Client: What is the target, and where does the binder sit?

Consultant: It is a bacterial DinB family protein. The site is mostly loops, with some neighbouring helical residues. Nothing here is measured: structures and effects on binding are all model predictions.

Client: The target sequence is: MNESILREQLVSQLEGGQAYLPVREIFEGFPVECAGVRIDSIRHTPWELLEHLRIAQWDILQFTIDPAHVTPPWPDEHWPKKSAPESVDAWQASVDAFLSELEDVKKLARSLEPPLFEKIPHGSGQTYLREILLVADHNSHHLGQLLMLRRALEA

The starting 90-residue minibinder is: SIYDDFMQQLKDLLAQVKAGKIPARTNRAALIKILRQIHRAKSKLSKAEIARLAKQIVEVDDAVRAQEKAERIANGEKDRDDNERDADDF

Computed backbone of the complex, before any changes:
């Protein structure tokens, strides 16, 4: 079975750079002074999207690897309480945490264990593959929103 | 200075929003225009100046959000939390 090829494709999907910018590049030079502003009909600020990305990725990863993980109450605890970062440093700390945990998801995708097609023992039928795909899917969705906001500011 | 000019523009916009004579959509567009100008001039601003502008931007945005909410209520719409999520936006 070609799990090694599938694992390589999962890592590539998580990294970005195929259909959109590499994930790291979306954050480089981000207009942080605008991180707390809602633009036009988009209901989320850049801060809200970043924190949601961080929380959701963390939640999916922890559900996958830790039988004791308790998913925070949805939806409110999957989003930040404030629309803006406390500081420039808070923005950067959230970016660093999101990117660091993205590396952990890529590490899981590369690992020979657990097998991708097996069900997570403490889940309700989810496979390891499904959870990794969910991270990639969810990240691409909200990173797309974030990039659109960035481009609107840079116009 | 370019910093002083941006800070004054943000303070003037805040006063305009609080006066309540200009529709929220116009104030929102004005805020976005200032944000784009700050971004284009970012290399001419210190880290400390950017941080001070960011705080002022949040204050203006909060005022515009309050105006947007008041306009929705005045138009007979239900009071909706600005942070309310669409059911399909996970």
């Amino acid at each position: 079975m070609n799990e090694s090829i599938l694992r390589e494709q999962l890592v590539s999907q998580l990294e970005g750079g195929q259909a959109y910018l590499p994930v790291r590049e979306i954050f480089e030079g981000f207009p942080v002074e605008c991180a707390g502003v809602r633009i036009d009909s988009i209901r989320h600020t850049p801060w809200e999207l970043l924190e949601h990305l961080r929380i959701a990725q963390w939640d999916i990863l922890q559900f996958t690897i830790d039988p004791a993980h308790v998913t925070p109450p949805w939806p409110d605890e999957h989003w930040p309480k404030k629309s803006a970062p406390e500081s420039v440093d808070a923005w950067q700390a959230s970016v660093d945490a999101f990117l660091s945990e993205l590396e952990d998801v890529k590490k899981l995708a590369r690992s020979l264990e657990p097998p991708l097609f097996e069900k997570i023992p403490h889940g309700s039928g989810q496979t390891y593959l499904r959870e990794i795909l969910l991270v990639a899917d969810h990240n691409s969705h909200h990173l797309g929103q974030l990039l659109m906001l960035r481009r609107a500011l840079e116009a | 200075s370019i910093y002083d000019d941006f800070m004054q523009q943000l303070k003037d916009l805040l006063a305009q929003v609080k006066a309540g004579k200009i529709p929220a959509r116009t104030n929102r567009a004005a805020l976005i225009k200032i944000l784009r100008q700050i971004h284009r001039a970012k290399s001419k601003l210190s880290k400390a100046e950017i941080a001070r502008l960011a705080k002022q931007i949040v204050e203006v945005d909060d005022a515009v959000r309050a105006q947007e909410k008041a306009e929705r209520i005045a138009n007979g719409e239900k009071d909706r939390d600005d942070n309310e999520r669409d059911a399909d936006d996970f």

Should I57M be considered a gain-of-binding variant?

Consultant: Yes, it is predicted to gain binding and becomes the reference. In the binder's helix 3, Met57 rests against target Glu33 as isoleucine did. Its flexibility may let neighbours settle: binder Leu31 now meets target Val37 and binder His39 hydrogen-bonds to Glu33, though some other contacts disappear.

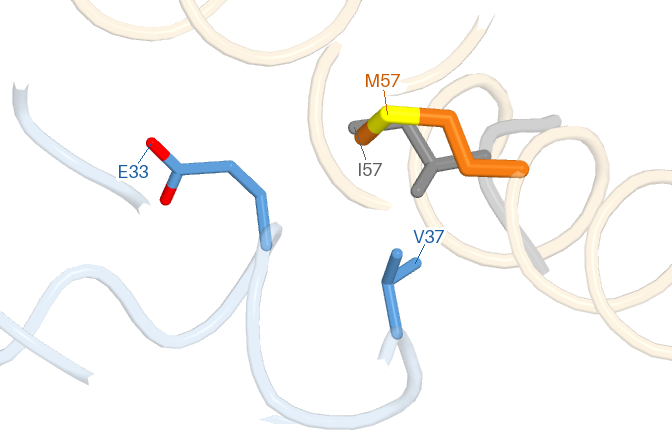
I57M near target Glu33 and Val37, with the old side chain gray, the new one orange and target residues blue. Throughout, dashed lines are the polar contacts of just the one model drawn; the text counts only contacts that most of the models share.

Client: Is this binder improved by L31F/L35W?

Consultant: It appears not; predicted binding worsens greatly, with no reliable bound arrangement. These helix 2 leucines lay against target Val37, with Leu35 also reaching Cys34 and Leu153. Aromatic rings probably crowd the patch, but neither mutation can be blamed individually.

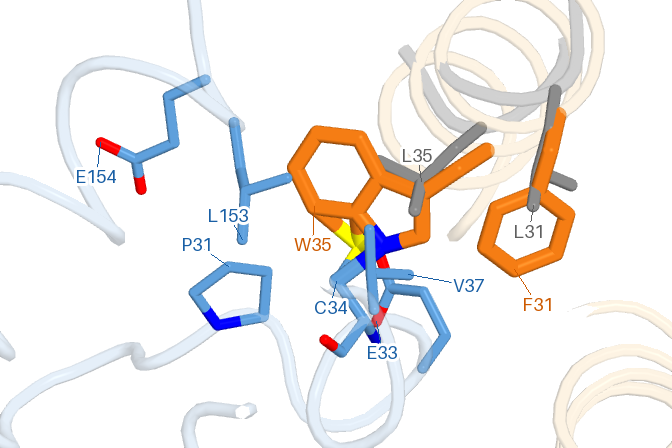
L31F/L35W near target Cys34, Val37 and Leu153.

Client: Is I50V a favourable change?

Consultant: Yes, the prediction is favourable, and we keep it. Both side chains, in helix 3, lean on target Glu33. Valine is one carbon smaller and may fit better, but the contacts don't explain the gain.

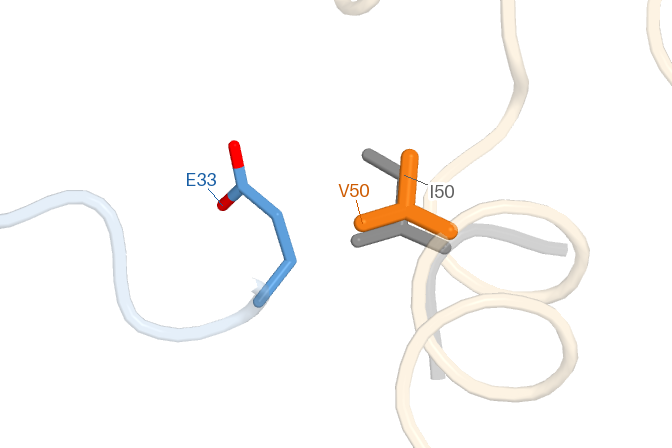
I50V beside target Glu33.

Client: What does V50S do to binding?

Consultant: It sharply weakens predicted binding. Serine loses valine's steady contact with target Glu33. Although glutamate is charged, its carbon stem offers a nonpolar surface, which a small polar side chain probably covers poorly.

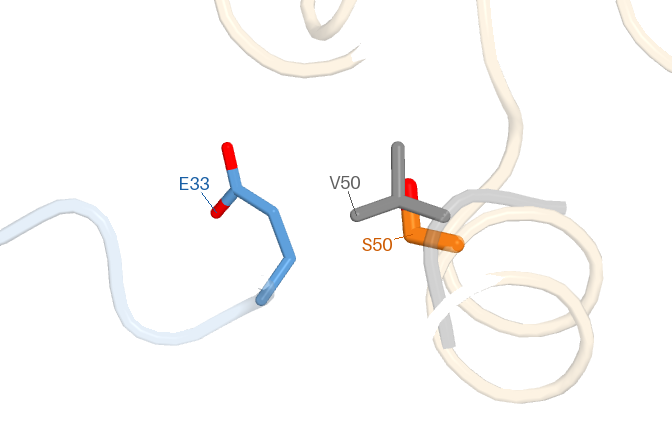
V50S beside target Glu33.

Client: Does R40A count as a gain-of-binding variant?

Consultant: No, it is expected to lose binding. Arg40, in helix 2, hydrogen-bonds to the backbone of the target's last residue, Ala155. Alanine has neither the reach nor the side-chain donors, and makes no lasting contact.

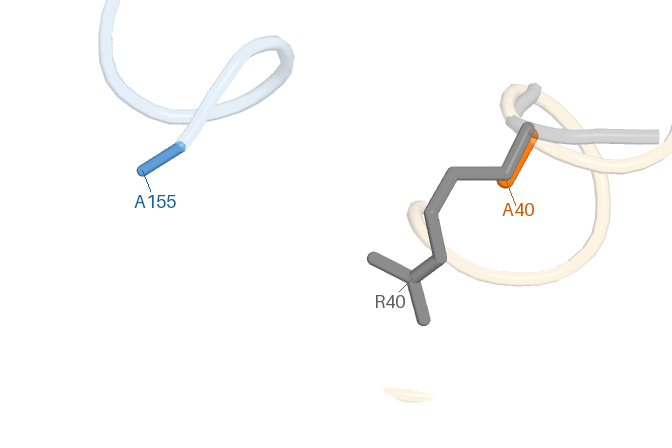
R40A near target Ala155.

Client: Is the binder improved by V50S/R85I?

Consultant: It appears not; modelled binding is far worse. Ser50 again lets go of target Glu33, as does binder Lys42. In helix 4, Arg85 only grazed target Trp74, and isoleucine finds no steady partner. V50S alone causes a large predicted loss, so R85I's effect is unclear.

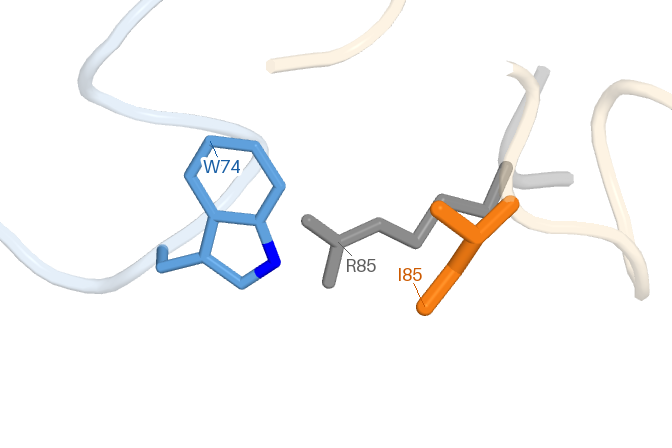
R85I near target Trp74.

Client: Is L35A favourable for binding?

Consultant: Yes, highly favourable in the prediction, and it joins the reference. Leucine pressed against target Cys34, Val37 and Leu153; alanine merely brushes Cys34 and Leu153. Meanwhile binder Arg28 reaches target Ile39, Arg36 reaches Leu153, and Met57 reaches Val37. Removing bulk probably lets the surrounding helices seat better, consistent with the poor result for the variant containing Trp35.

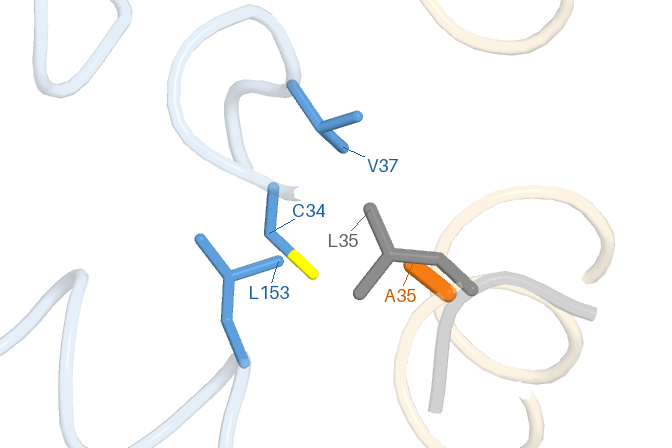
L35A beside target Cys34, Val37 and Leu153.

Client: What does D86T do?

Consultant: Nothing notable; predicted binding holds steady, and the reference stays. Neither aspartate nor threonine at this helix 4 position touches the target consistently, so the charge seems dispensable.

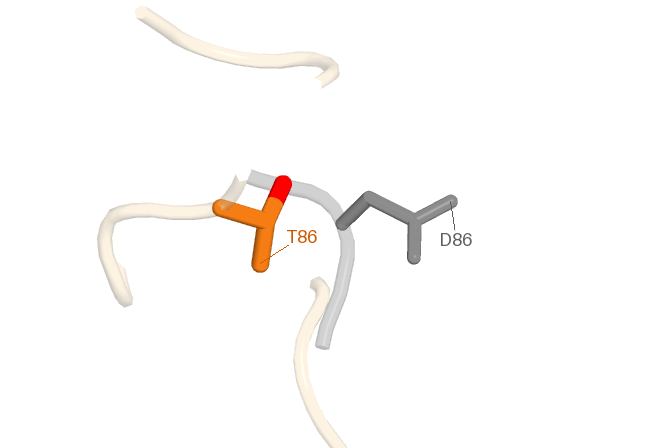
D86T, with the old binder laid onto the new pose and no target residue close enough to draw.

Client: Should V50H be considered a gain of binding?

Consultant: No, a large loss is predicted. Histidine hardly meets target Glu33, where valine sat snugly, and binder Lys42 stops resting against it too. A polar ring seems a poor substitute for a compact, branched hydrophobe.

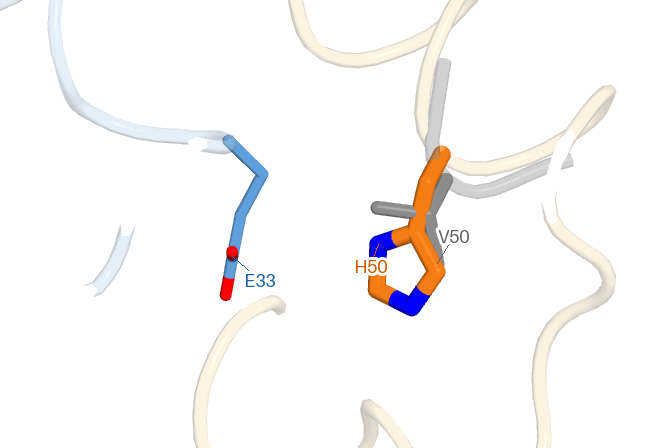
V50H beside target Glu33.

Client: Does R85P improve the binder?

Consultant: It appears not; predicted binding is essentially unchanged. Arginine skimmed target Arg43 and Trp74, while proline lies against Trp74. That contact might be offset by proline's cost to a helix. We keep arginine.

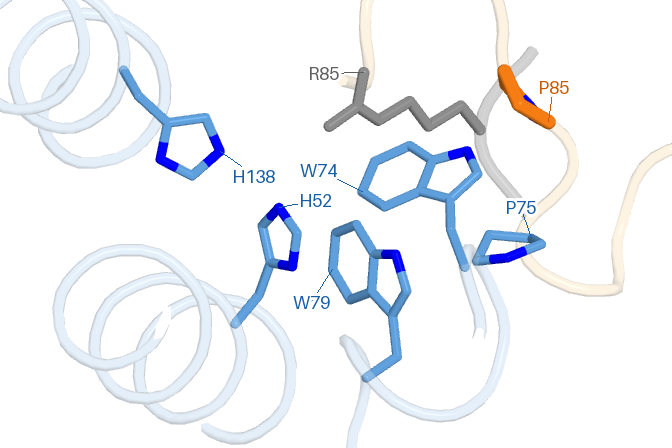
R85P near target Trp74, Pro75 and Trp79.

Client: Is R28K/D82N a favourable change?

Consultant: No, it is predicted to be unfavourable. In helix 2, Arg28 hydrogen-bonded to the target's Arg38 backbone and lay along Arg38, Ile39 and Asp40. Lysine gains a salt bridge to Asp40 but loses the backbone bond and Ile39. In helix 4, Asn82 gives up aspartate's faint contacts. Binder Asp61 also loses its bond to the Arg38 backbone. Those backbone bonds may matter most, though the mutations aren't separated.

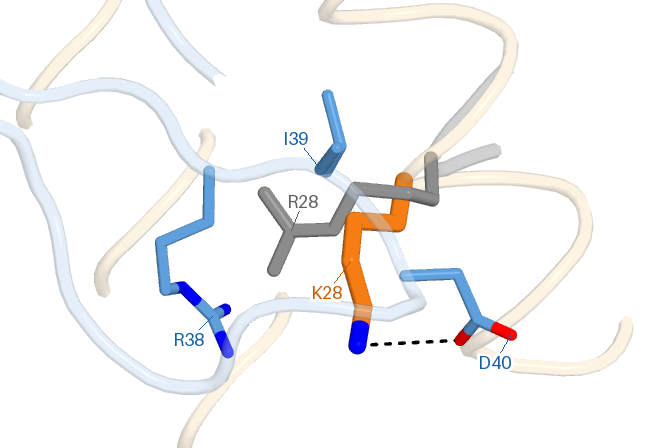
R28K beside target Arg38, Ile39 and Asp40.

Client: What does H39N do to binding?

Consultant: It weakens binding in the model. The binder's His39, in helix 2, nestles against target Pro31 and Glu154 and hydrogen-bonds to Glu33. Asparagine makes only glancing contacts, suggesting it fills the space too poorly.

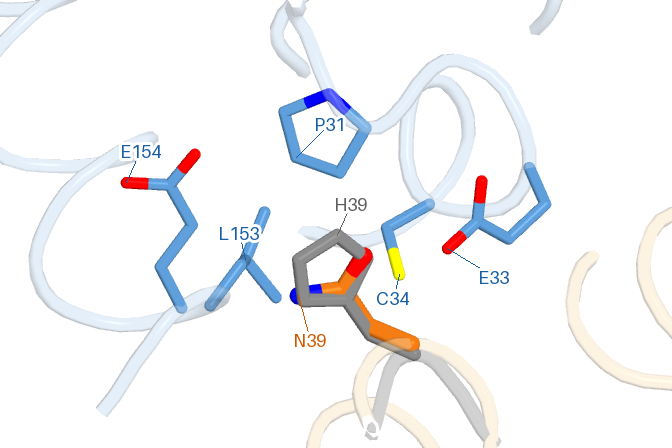
H39N near target Pro31, Glu33 and Glu154.

Client: Is D62E a gain-of-binding variant?

Consultant: No, it is predicted to be neutral and isn't kept. From helix 3, the longer glutamate turns a faint contact with target Ser83 into a hydrogen bond. Such a bond may gain little over one with water.

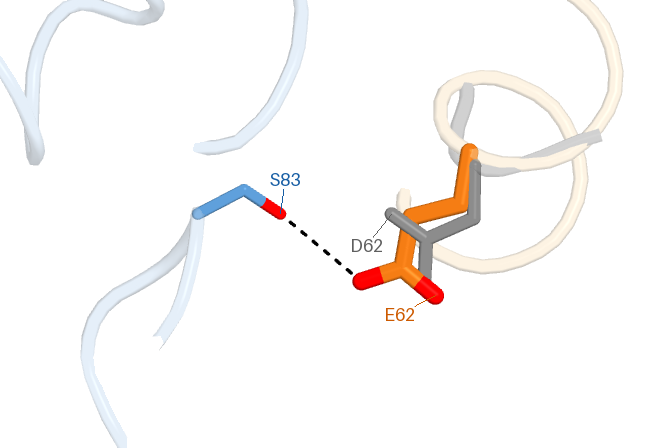
D62E beside target Ser83.

Client: Is the binder improved by H39I?

Consultant: It appears not; the prediction hardly changes, so histidine stays. Isoleucine gives up the hydrogen bond to target Glu33 but fits against Pro31, Glu33, Cys34 and Leu153. Given the asparagine result, close packing here seems able to replace that bond.

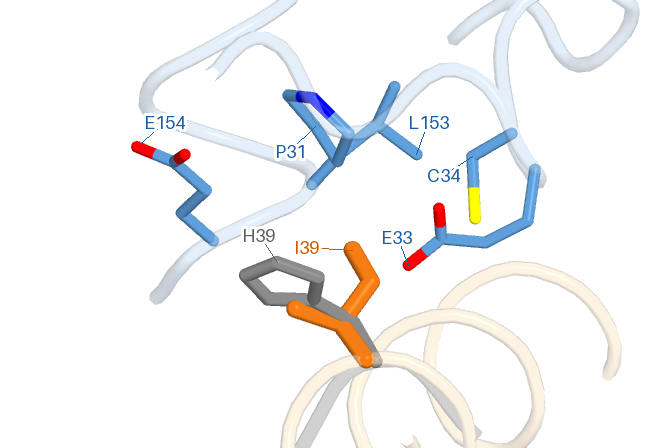
H39I near target Pro31, Glu33, Cys34 and Leu153.

Client: Is R72H favourable?

Consultant: It is neutral in the model, and we leave it out. Histidine removes a positive charge in helix 3 near target Arg43, which it scarcely touches. However, binder Arg65 now sits near Arg43, perhaps just relocating the repulsion.

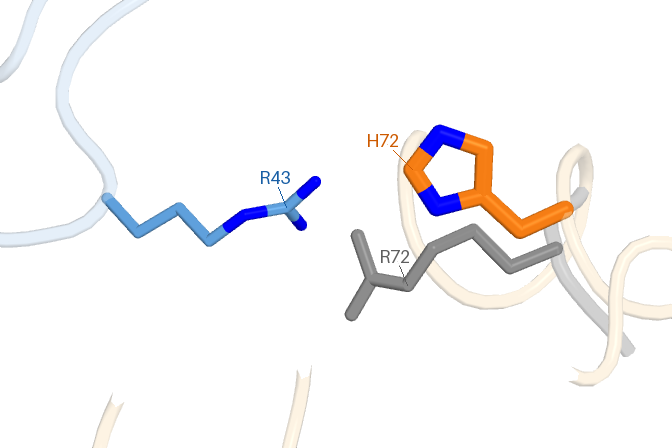
R72H near target Arg43.

Client: What does I32V/D61N do to binding?

Consultant: It strengthens predicted binding, and both mutations are carried forward. Val32, in helix 2, keeps isoleucine's contact with target Ile39. In helix 3, Asn61 loses aspartate's salt bridge to target Arg38 but keeps the backbone bond, adds one to Gly36, and rests on Gly36 and Val37. Binder Glu68 takes over pairing with Arg38. An amide both donates and accepts hydrogen bonds, which plausibly suits this loop, but neither mutation can be credited alone.

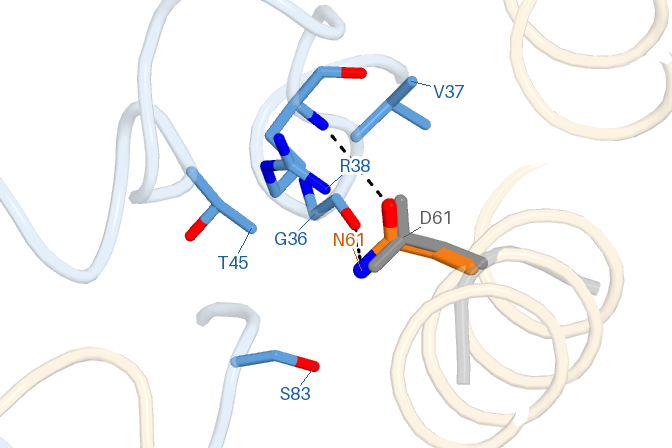
D61N beside target Gly36, Val37 and Arg38.

Client: Should R65L be considered a gain-of-binding variant?

Consultant: No, it is predicted to lose binding. Arg65, in helix 3, forms a salt bridge with target Glu48 and hydrogen-bonds to the Arg43 backbone. Leucine just leans on target Arg38, and binder Asn61's packing loosens. Those losses apparently outweigh relieving the repulsion with Arg38.

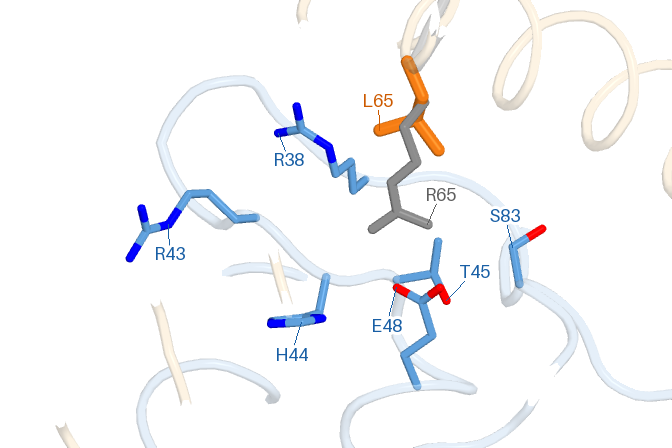
R65L near target Arg38, Arg43 and Glu48.

Client: Is this binder improved by R36I?

Consultant: It appears not; expected binding stays about level, and arginine remains. In helix 2, isoleucine loses the hydrogen bond to the target's Ala152 backbone but still covers Leu153 and Ala155, suggesting that packing suffices.

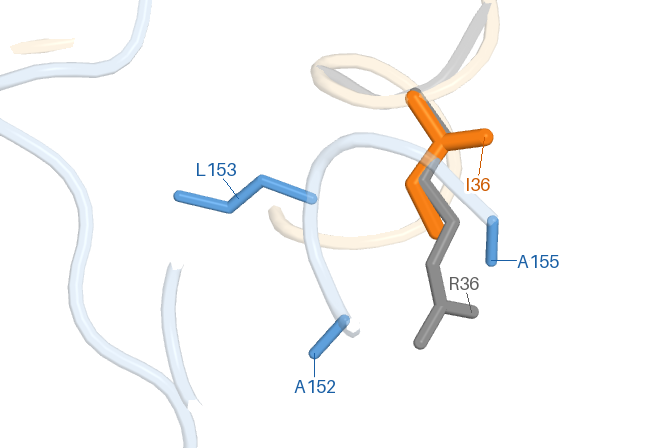
R36I beside target Ala152, Leu153 and Ala155.

Client: Which design comes out best overall?

Consultant: The one carrying I32V/L35A/I50V/M57 in full reads I32V/L35A/I50V/I57M/D61N. It is predicted to bind far better than the start, with a confidently modelled interface.

Its sequence is: SIYDDFMQQLKDLLAQVKAGKIPARTNRAALVKIARQIHRAKSKLSKAEVARLAKQMVEVNDAVRAQEKAERIANGEKDRDDNERDADDF

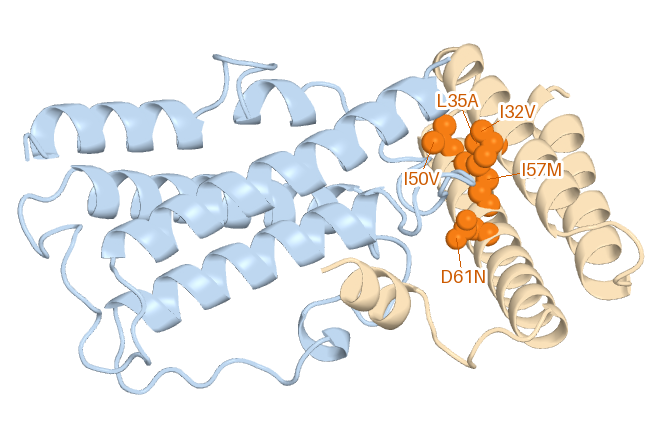
The whole final complex, with the target pale blue, the binder pale orange and side chains that differ from the start as orange spheres.

Client: What does this target want from a binder?

Consultant: The predictions favour helices 2 and 3 fitting closely against the target loop from Pro31 to Asp40 and the target's C-terminal end. On the binder, that means small alanine at 35, compact hydrophobic valine at 50, flexible methionine at 57, and a space-filling histidine or isoleucine at 39. Asn61, supported only together with Val32, bonds to the loop's backbone.

They also favour arginines that reach the target's backbone: Arg40 to Ala155, Arg65 to Arg43 while pairing with Glu48, and probably Arg28 to Arg38. Positions 36, 62, 72, 85 and 86 each tolerate a substitution with no predicted gain.

The changes to avoid, on these predictions, are paired aromatics at 31 and 35, serine or histidine at 50, asparagine at 39, and nonpolar replacements that strip the polar contacts from Arg40 or Arg65.